An arginine on an exposed loop stood out at this binding site, offering a positive charge, a long aliphatic stem and an accessible backbone. It belonged to the target, a DUF2087 domain-containing protein from Microbacterium sp. GCS4. All structures and outcomes described here were computed, and none was verified by experiment.

Target sequence: MIRGEDNPIDLSRWIDADGRITQYPRRAAARAALLQTIGEGLLQPGEHLTEPEVNSRLERHTDDIPTLRRYLIVHGVLSRDADGSAYWRT

Starting binder, an 88-residue minibinder: QISSKDIDKFVNELNKELSKHLKKVGGDKEEDQDALLAAKLKLVDALEGFSEEEEYEVYQFILKNIDKIKSAEDFEKVAQKAIKKVQQ

Predicted complex (target, then binder):
């Protein structure tokens, strides 16, 4: 994991040292940076996961898994099938 | 005097209260929640350029009218009213 020097936006307002989200940024630039950072650590390019598998990985970051998953989808960090059977990095 | 941090805290409270409310009225299906998040993001874009006091007033108005929100469409209507009221 590369720290500080490869992260031009300071995310400490919204995520703690353990990687748990304390609040979602209201501004689009900060929110996109947080979600992109989470998504890059969550799935490798080319991985396809079921929803339970995605949820298992999201547990590191939040107790409110549906909310984080939704942020990742709406922001285009993750993609999913129409029926929600598979998730992957957009 | 309202800081950006105060607004962040209030928005977090608003989102929690809205989530509880929508669960109660049956507006929490996956598709409904996607549309709601998109509507919230559209609001954030519309508030670009507002002063922090104006932005705070918009969020306060939305919380005060939470009982009128059962859908993303309702959220957008309440948000539009809030913007008009703050800018009059």
């Amino acid at each position: 994991m590369i720290r500080g020097e490869d992260n031009p936006i300071d995310l400490s307002r919204w995520i703690d040292a353990d990687g748990r989200i304390t609040q979602y940024p209201r501004r689009a630039a900060a929110r996109a940076a947080l979600l992109q950072t989470i998504g890059e650590g969550l799935l490798q390019p080319g991985e396809h996961l079921t929803e339970p598998e995605v949820n298992s990985r999201l547990e590191r970051h939040t107790d409110d898994i549906p909310t984080l998953r939704r942020y990742l989808i709406v922001h285009g960090v993750l993609s999913r099938d129409a029926d929600g059977s598979a998730y992957w990095r957009t | 005097q309202i800081s950006s941090k105060d607004i962040d805290k209030f928005v977090n409270e608003l989102n929690k209260e809205l989530s509880k409310h929508l669960k109660k009225v049956g507006g929490d299906k996956e598709e409904d929640q996607d549309a709601l998040l998109a509507a919230k993001l559209k609001l954030v874009d519309a508030l670009e350029g507002f002063s922090e006091e104006e932005e705070y007033e918009v969020y306060q108005f939305i919380l005060k009218n939470i009982d009128k929100i059962k859908s993303a469409e309702d959220f957008e209507k309440v948000a539009q009213k809030a913007i008009k009221k703050v800018q009059q």

That arginine was R26, approached by the binder's first and third helices. The binder's second helix lay against a helical part of the target that included R70, Y71, V74 and H75. Each mutant was compared with the parent sequence, meaning the best design up to that point, and every substitution was in the binder.

## Mutant 1: E30→R + D34→P

In the second helix, E30 formed salt bridges with target R69, R70 and R80, while D34 paired with R70 and R80. Carrying E30→R + D34→P, the binder was predicted to bind far less readily. No reliable pose emerged. Charge reversal beside arginines and a proline within a helix were both plausible causes, and could not be separated.

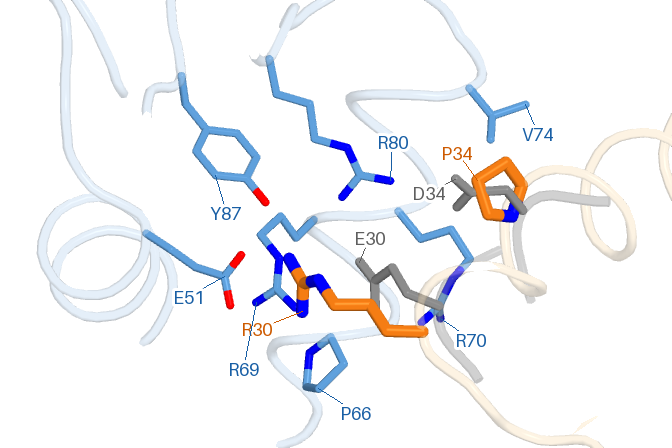
E30→R + D34→P overlaid on the parent's pose near target R69, R70 and R80, with old side chains gray, new ones orange and target residues blue. In every panel, a dashed line is a polar contact in that particular model; the discussion ignores those that don't recur across predictions.

## Mutant 2: E55→P

E55, in the third helix, lay against target R26 and formed salt bridges with it and R27. Following E55→P, predicted binding was weaker. The binder could not be placed with confidence. Proline removed the negative charge and, lacking a backbone NH, may also have disturbed the helix.

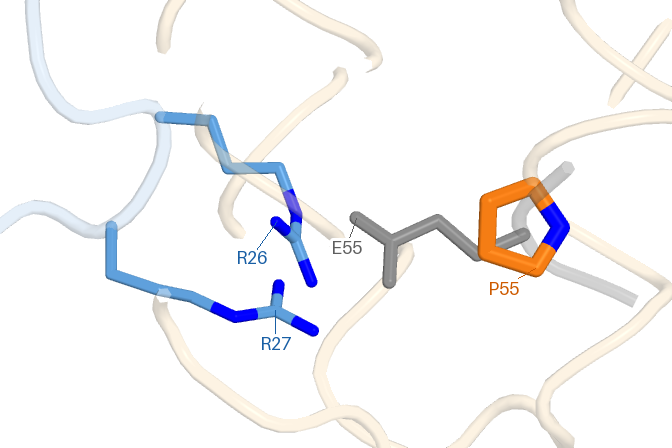
E55→P overlaid on the parent's pose beside target R26 and R27.

## Mutant 3: I7→R + E30→G

I7, in the first helix, rested on target R26, and E30 faced the target's R69, R70 and R80. The modelled complex bearing I7→R + E30→G was likely far looser than the parent's. Its geometry was uncertain. Both substitutions made the binder more positive opposite arginines, and glycine also favors helices poorly, so either could have been responsible.

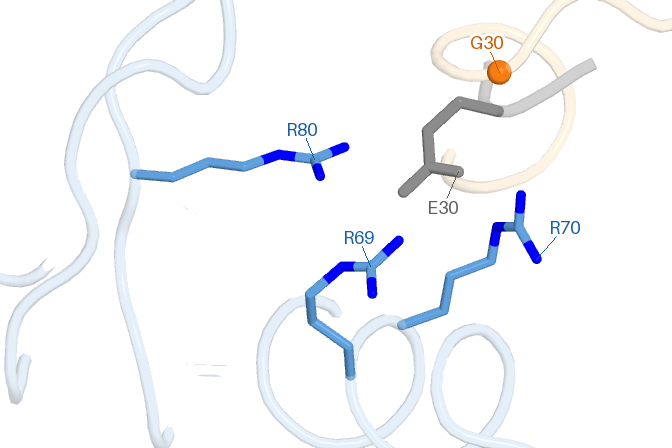
E30→G with target R69, R70 and R80.

## Mutant 4: L41→K

L41, in the second helix, contacted target R31 and H75. With L41→K engineered in, the binder was expected to be a looser partner. No dependable arrangement was found. Lysine probably suffered from bringing a positive charge close to R31.

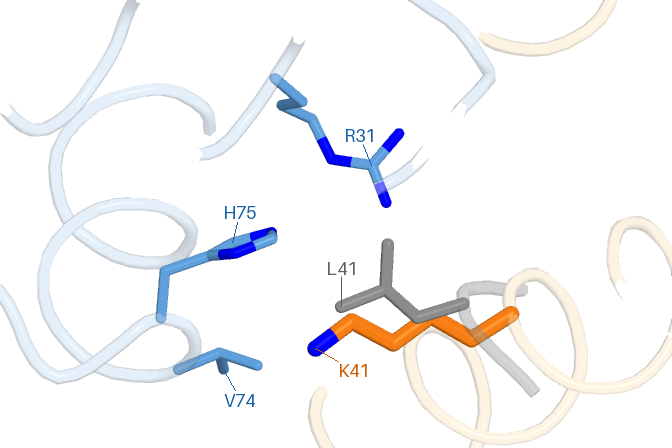
L41→K with target R31, V74 and H75.

## Mutant 5: K5→N

K5, in the first helix, only grazed target R13. With K5→N applied, predicted binding was greatly enhanced. N5 lay against R13 and hydrogen-bonded to it, while binder D8 and N12 gained hydrogen bonds to the backbone of target R26 and Y24, respectively. Removing a repulsive charge may have let the helix settle onto the loop. This mutant became the parent sequence.

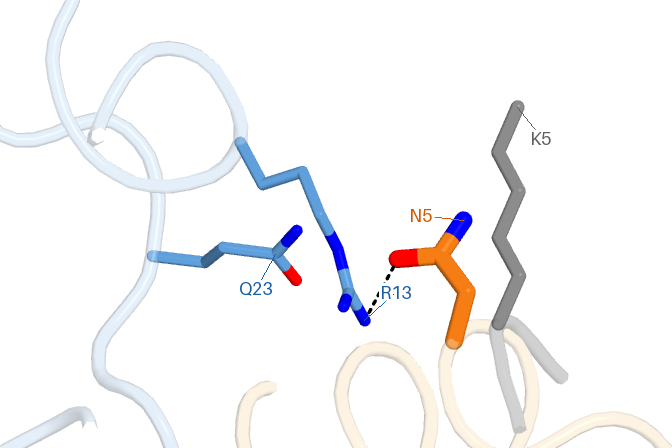
K5→N with target R13 and Q23.

## Mutant 6: D8→L

D8 now formed salt bridges with target R13 and R26, touched W14 and hydrogen-bonded to the R26 backbone. Given D8→L, the binder was predicted to bind far less readily. It had no convincing pose. Leucine is close to aspartate in shape but has no polar side-chain atoms, which suggested that the carboxylate was what mattered.

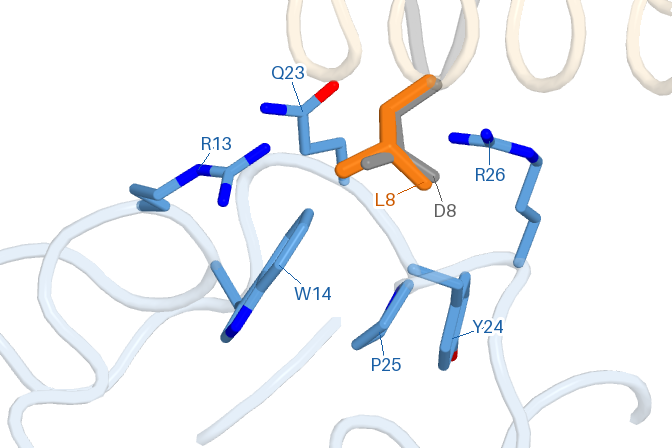
D8→L overlaid on the parent's pose near target R13, W14 and R26.

## Mutant 7: D8→Y

The same aspartate, set between target R13, W14 and R26, was replaced by an aromatic residue. Following D8→Y, computed binding was much weaker. Again the placement was unreliable. Tyrosine can hydrogen-bond and stack with arginine, but apparently neither made up for losing a compact negative charge.

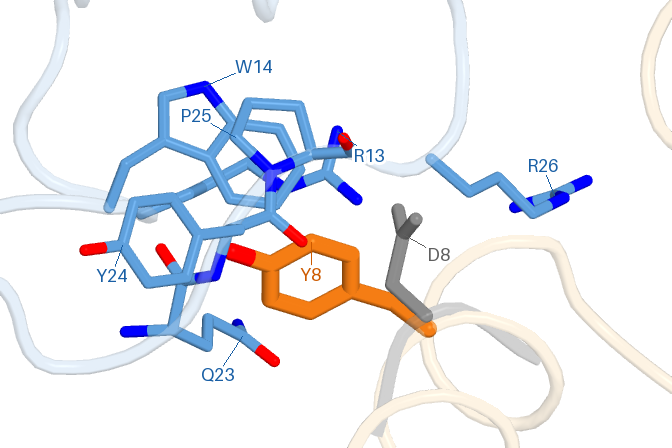
D8→Y overlaid on the parent's pose near target R13, W14 and R26.

## Mutant 8: I7→E + L41→Y

I7 leaned on target R26, while L41 now only brushed R31, V74 and H75. The predicted complex bearing I7→E + L41→Y was far looser than the parent's. No trustworthy contacts could be read. The lost hydrophobic surface at 7 or the bulky, polar ring at 41 could have been the cause. Adding negative charge near R26 was evidently no guarantee of a gain.

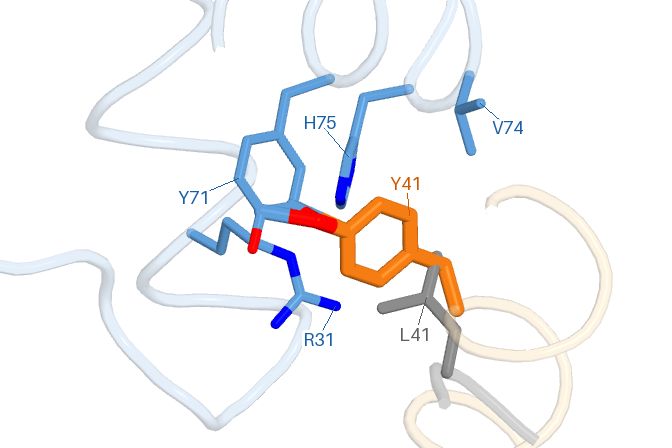
L41→Y with target R31, Y71, V74 and H75.

## Mutant 9: L37→I

L37, in the second helix, sat against target R70, Y71 and V74. With L37→I built in, the binder was expected to be a much looser partner. I37 kept R70 and Y71 but missed V74, and binder E30 lost its salt bridge to target R69. Isoleucine branches nearer the backbone than leucine, which probably spoiled the fit despite similar hydrophobicity.

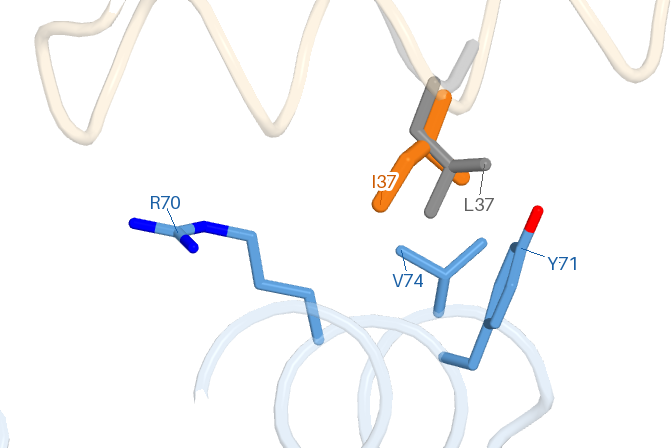
L37→I with target R70, Y71 and V74.

## Mutant 10: L41→F

L41 made only glancing contact with target R31, V74 and H75. With L41→F applied, modelled binding was enhanced. F41 packed against R31, Y71 and H75, suggesting that the ring filled space leucine had left open. Binder N5 gained a hydrogen bond to target Q23, and binder V11 and D34 reached target R26 and V74, respectively. The salt bridge from E30 to target R69 disappeared here too, so it seemed dispensable. F41 was carried forward.

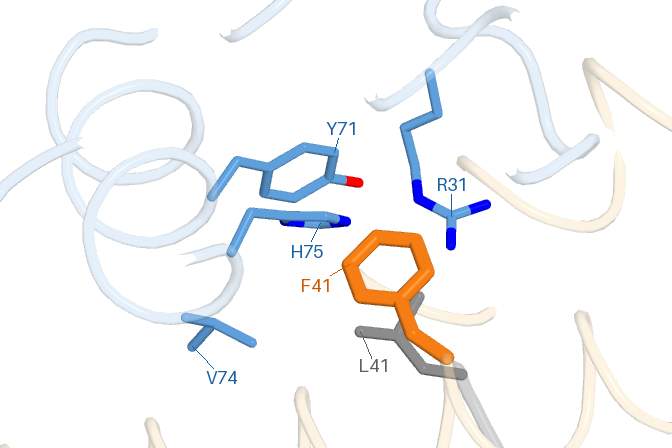
L41→F with target R31, Y71, V74 and H75.

## Mutant 11: V44→S + E55→D

V44, in the second helix, touched target R26, and E55 paired with R26 and R27. Carrying V44→S + E55→D, the binder was predicted to bind more readily. S44 hydrogen-bonded to target R31, while the shorter D55 preserved the glutamate's contacts. The new bond or a better-placed carboxylate could have helped, but neither was tested alone. Both substitutions entered the parent sequence.

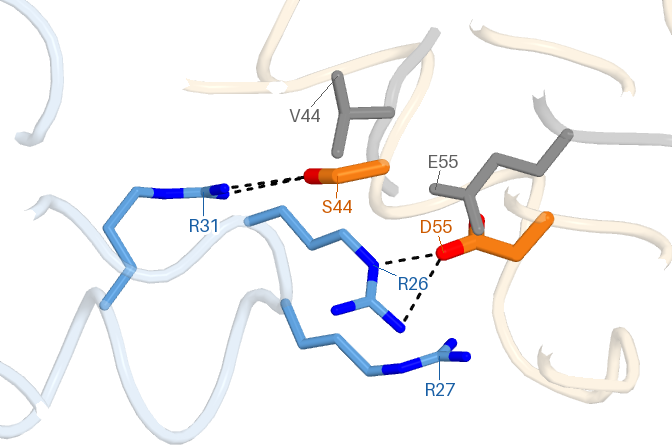
V44→S + E55→D with target R26, R27 and R31.

## Mutant 12: F41→Y

F41 now nestled among target R31, Y71, V74 and H75. Following F41→Y, predicted binding was far weaker. Y41 lost H75 but kept the other three, and binder N5 regained contact with target R13. The only chemical difference was a hydroxyl, which may have been crowded or buried without a partner. Tyrosine might therefore have contributed to the result for mutant 8.

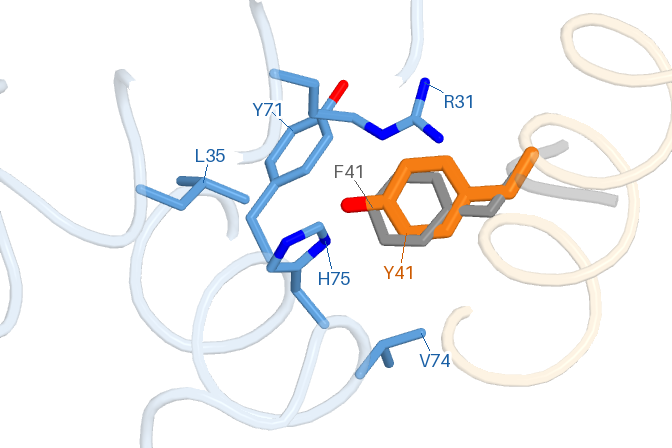
F41→Y with target R31, L35, Y71, V74 and H75.

## Mutant 13: K81→E

K81, in the fourth helix, had no persistent contact with the target. The modelled complex bearing K81→E was about as tight as the parent's. E81 likewise stayed clear, presumably too distant for its reversed charge to matter. K81 was retained.

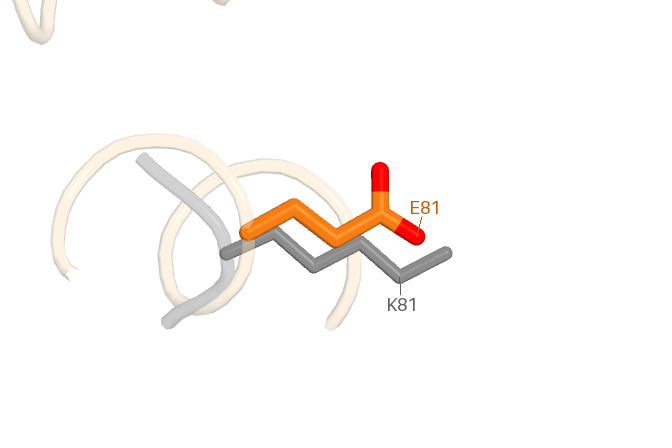
K81→E, with no target residue near enough to draw.

## Mutant 14: Q60→K

Q60, in the third helix, had no regular partner on the target. With Q60→K engineered in, the binder was expected to be an essentially unchanged partner. K60 found no steady contact either, suggesting that positive charge was tolerated away from the interface. Q60 was retained.

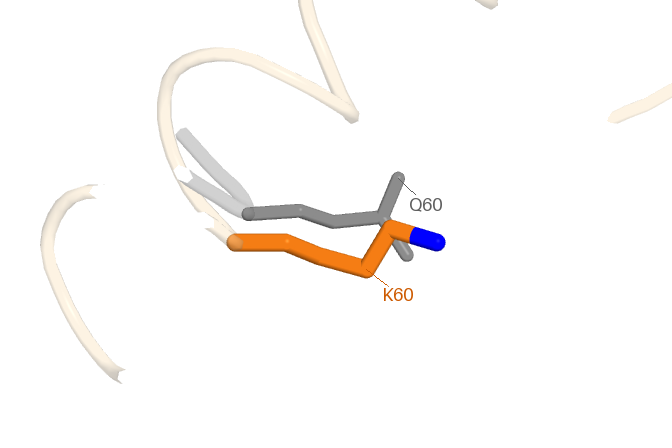
Q60→K, with no target residue close enough to show.

## Mutant 15: N12→Y

N12, in the first helix, lay against target Q23 and Y24 and hydrogen-bonded to the Y24 backbone. With N12→Y applied, computed binding was reduced. Y12 still touched Y24 and hydrogen-bonded to target D64, but gave up Q23 and the backbone bond. Binder E30 gained a hydrogen bond from its backbone to target R70, while D8 and D34 lost packing against target R26 and R70, respectively. The larger ring probably shifted the binder, costing more than the new bonds returned.

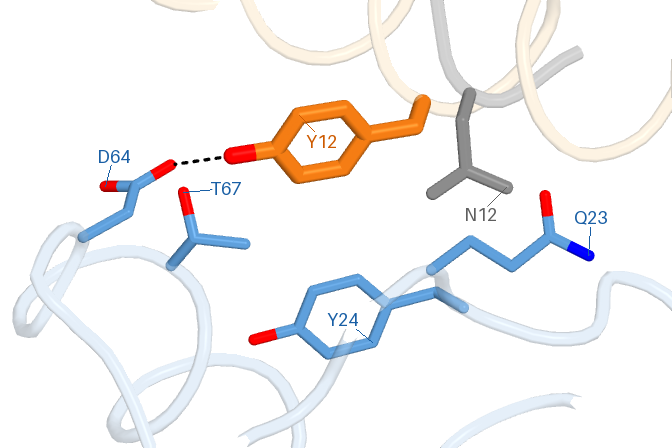
N12→Y with target Q23, Y24, D64 and T67.

## Mutant 16: F41→L

F41 contacted target R31, Y71, V74 and H75. Given the reversion F41→L, the binder was predicted to bind less readily. L41 reached only R31, and the contacts of binder V11 with target R26 and binder D34 with target V74 vanished. Both had arrived with phenylalanine, supporting the idea that its ring helped seat the wider interface.

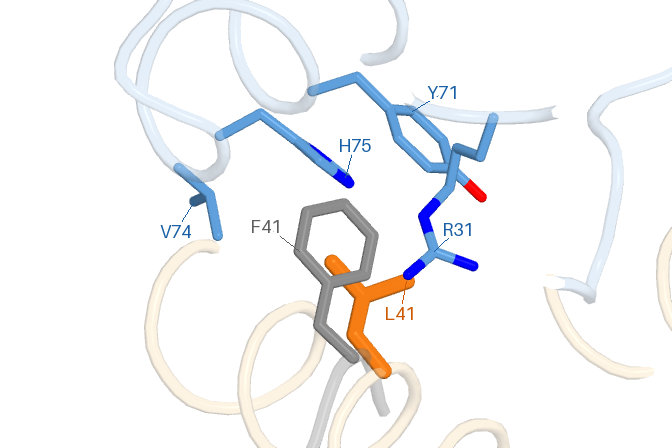
F41→L with target R31, Y71, V74 and H75.

## Mutant 17: S4→A + S44→F

S4, in the first helix, hydrogen-bonded to target R26 through both side chain and backbone, and S44 bonded to R31. Following S4→A + S44→F, modelled binding was much weaker. A4 scarcely reached R26, and F44 lay against R26 in place of the bond to R31. Binder D8 and N12 lost their hydrogen bonds to the target backbone, and D8 its packing on R26. Missing hydroxyls or added bulk may have unseated the loop, but the two substitutions could not be judged separately.

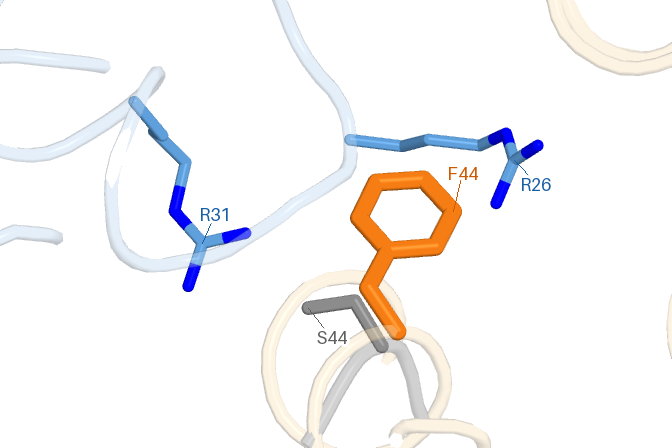
S44→F with target R26 and R31.

## Mutant 18: L37→M

L37 rested on target R70, Y71 and V74. The predicted complex bearing L37→M was about as tight as the parent's. M37 kept all three contacts, probably because its flexible, unbranched chain could follow a surface that isoleucine fitted poorly. L37 was retained.

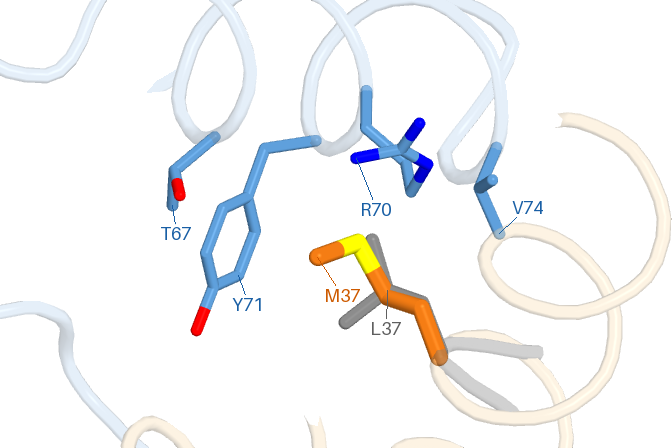
L37→M with target T67, R70, Y71 and V74.

## What the target wanted

The best design overall was mutant 11, combining K5→N, L41→F, V44→S and E55→D. It had a confidently modelled interface and far better predicted binding than the starting binder.

Final sequence: QISSNDIDKFVNELNKELSKHLKKVGGDKEEDQDALLAAKFKLSDALEGFSEEEDYEVYQFILKNIDKIKSAEDFEKVAQKAIKKVQQ

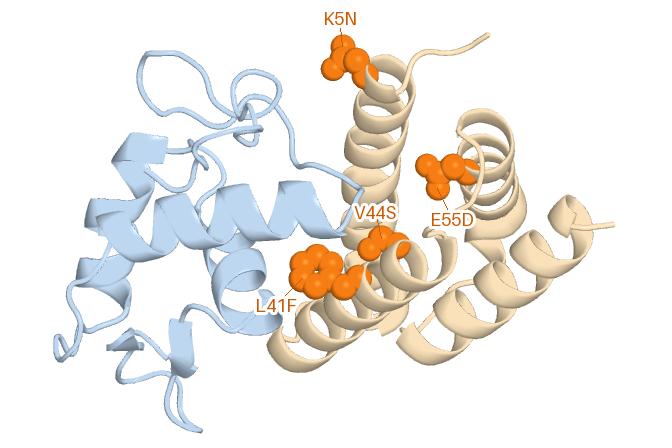
The final complex, with the target pale blue, the binder pale orange and side chains that differ from the start as orange spheres.

At the target's loops, the predictions favored aspartate at binder position 8, between R13 and R26, with asparagines at 5 and 12 hydrogen-bonding nearby. Target R26 was also surrounded by binder S4, the hydrophobic I7 and V11, and the acidic E52 and D55, with both acids reaching R27 too.

Along the binder's second helix, the predictions favored leucine or methionine at 37 and phenylalanine at 41, against the patch formed by target Y71, V74 and H75. Acids at 30 and 34 faced target R70, with D34 also reaching R80, and serine at 44 bonded to R31. Support for positions 4, 7, 30, 34 and 44 was less direct, since they changed only in double mutants.

The predictions argued against positive charge facing the target's arginines, proline in the contacting helices, loss of the carboxylate at 8, isoleucine at 37, and tyrosine at 12 or 41. Charge changes at 60 and 81, away from the interface, made little predicted difference.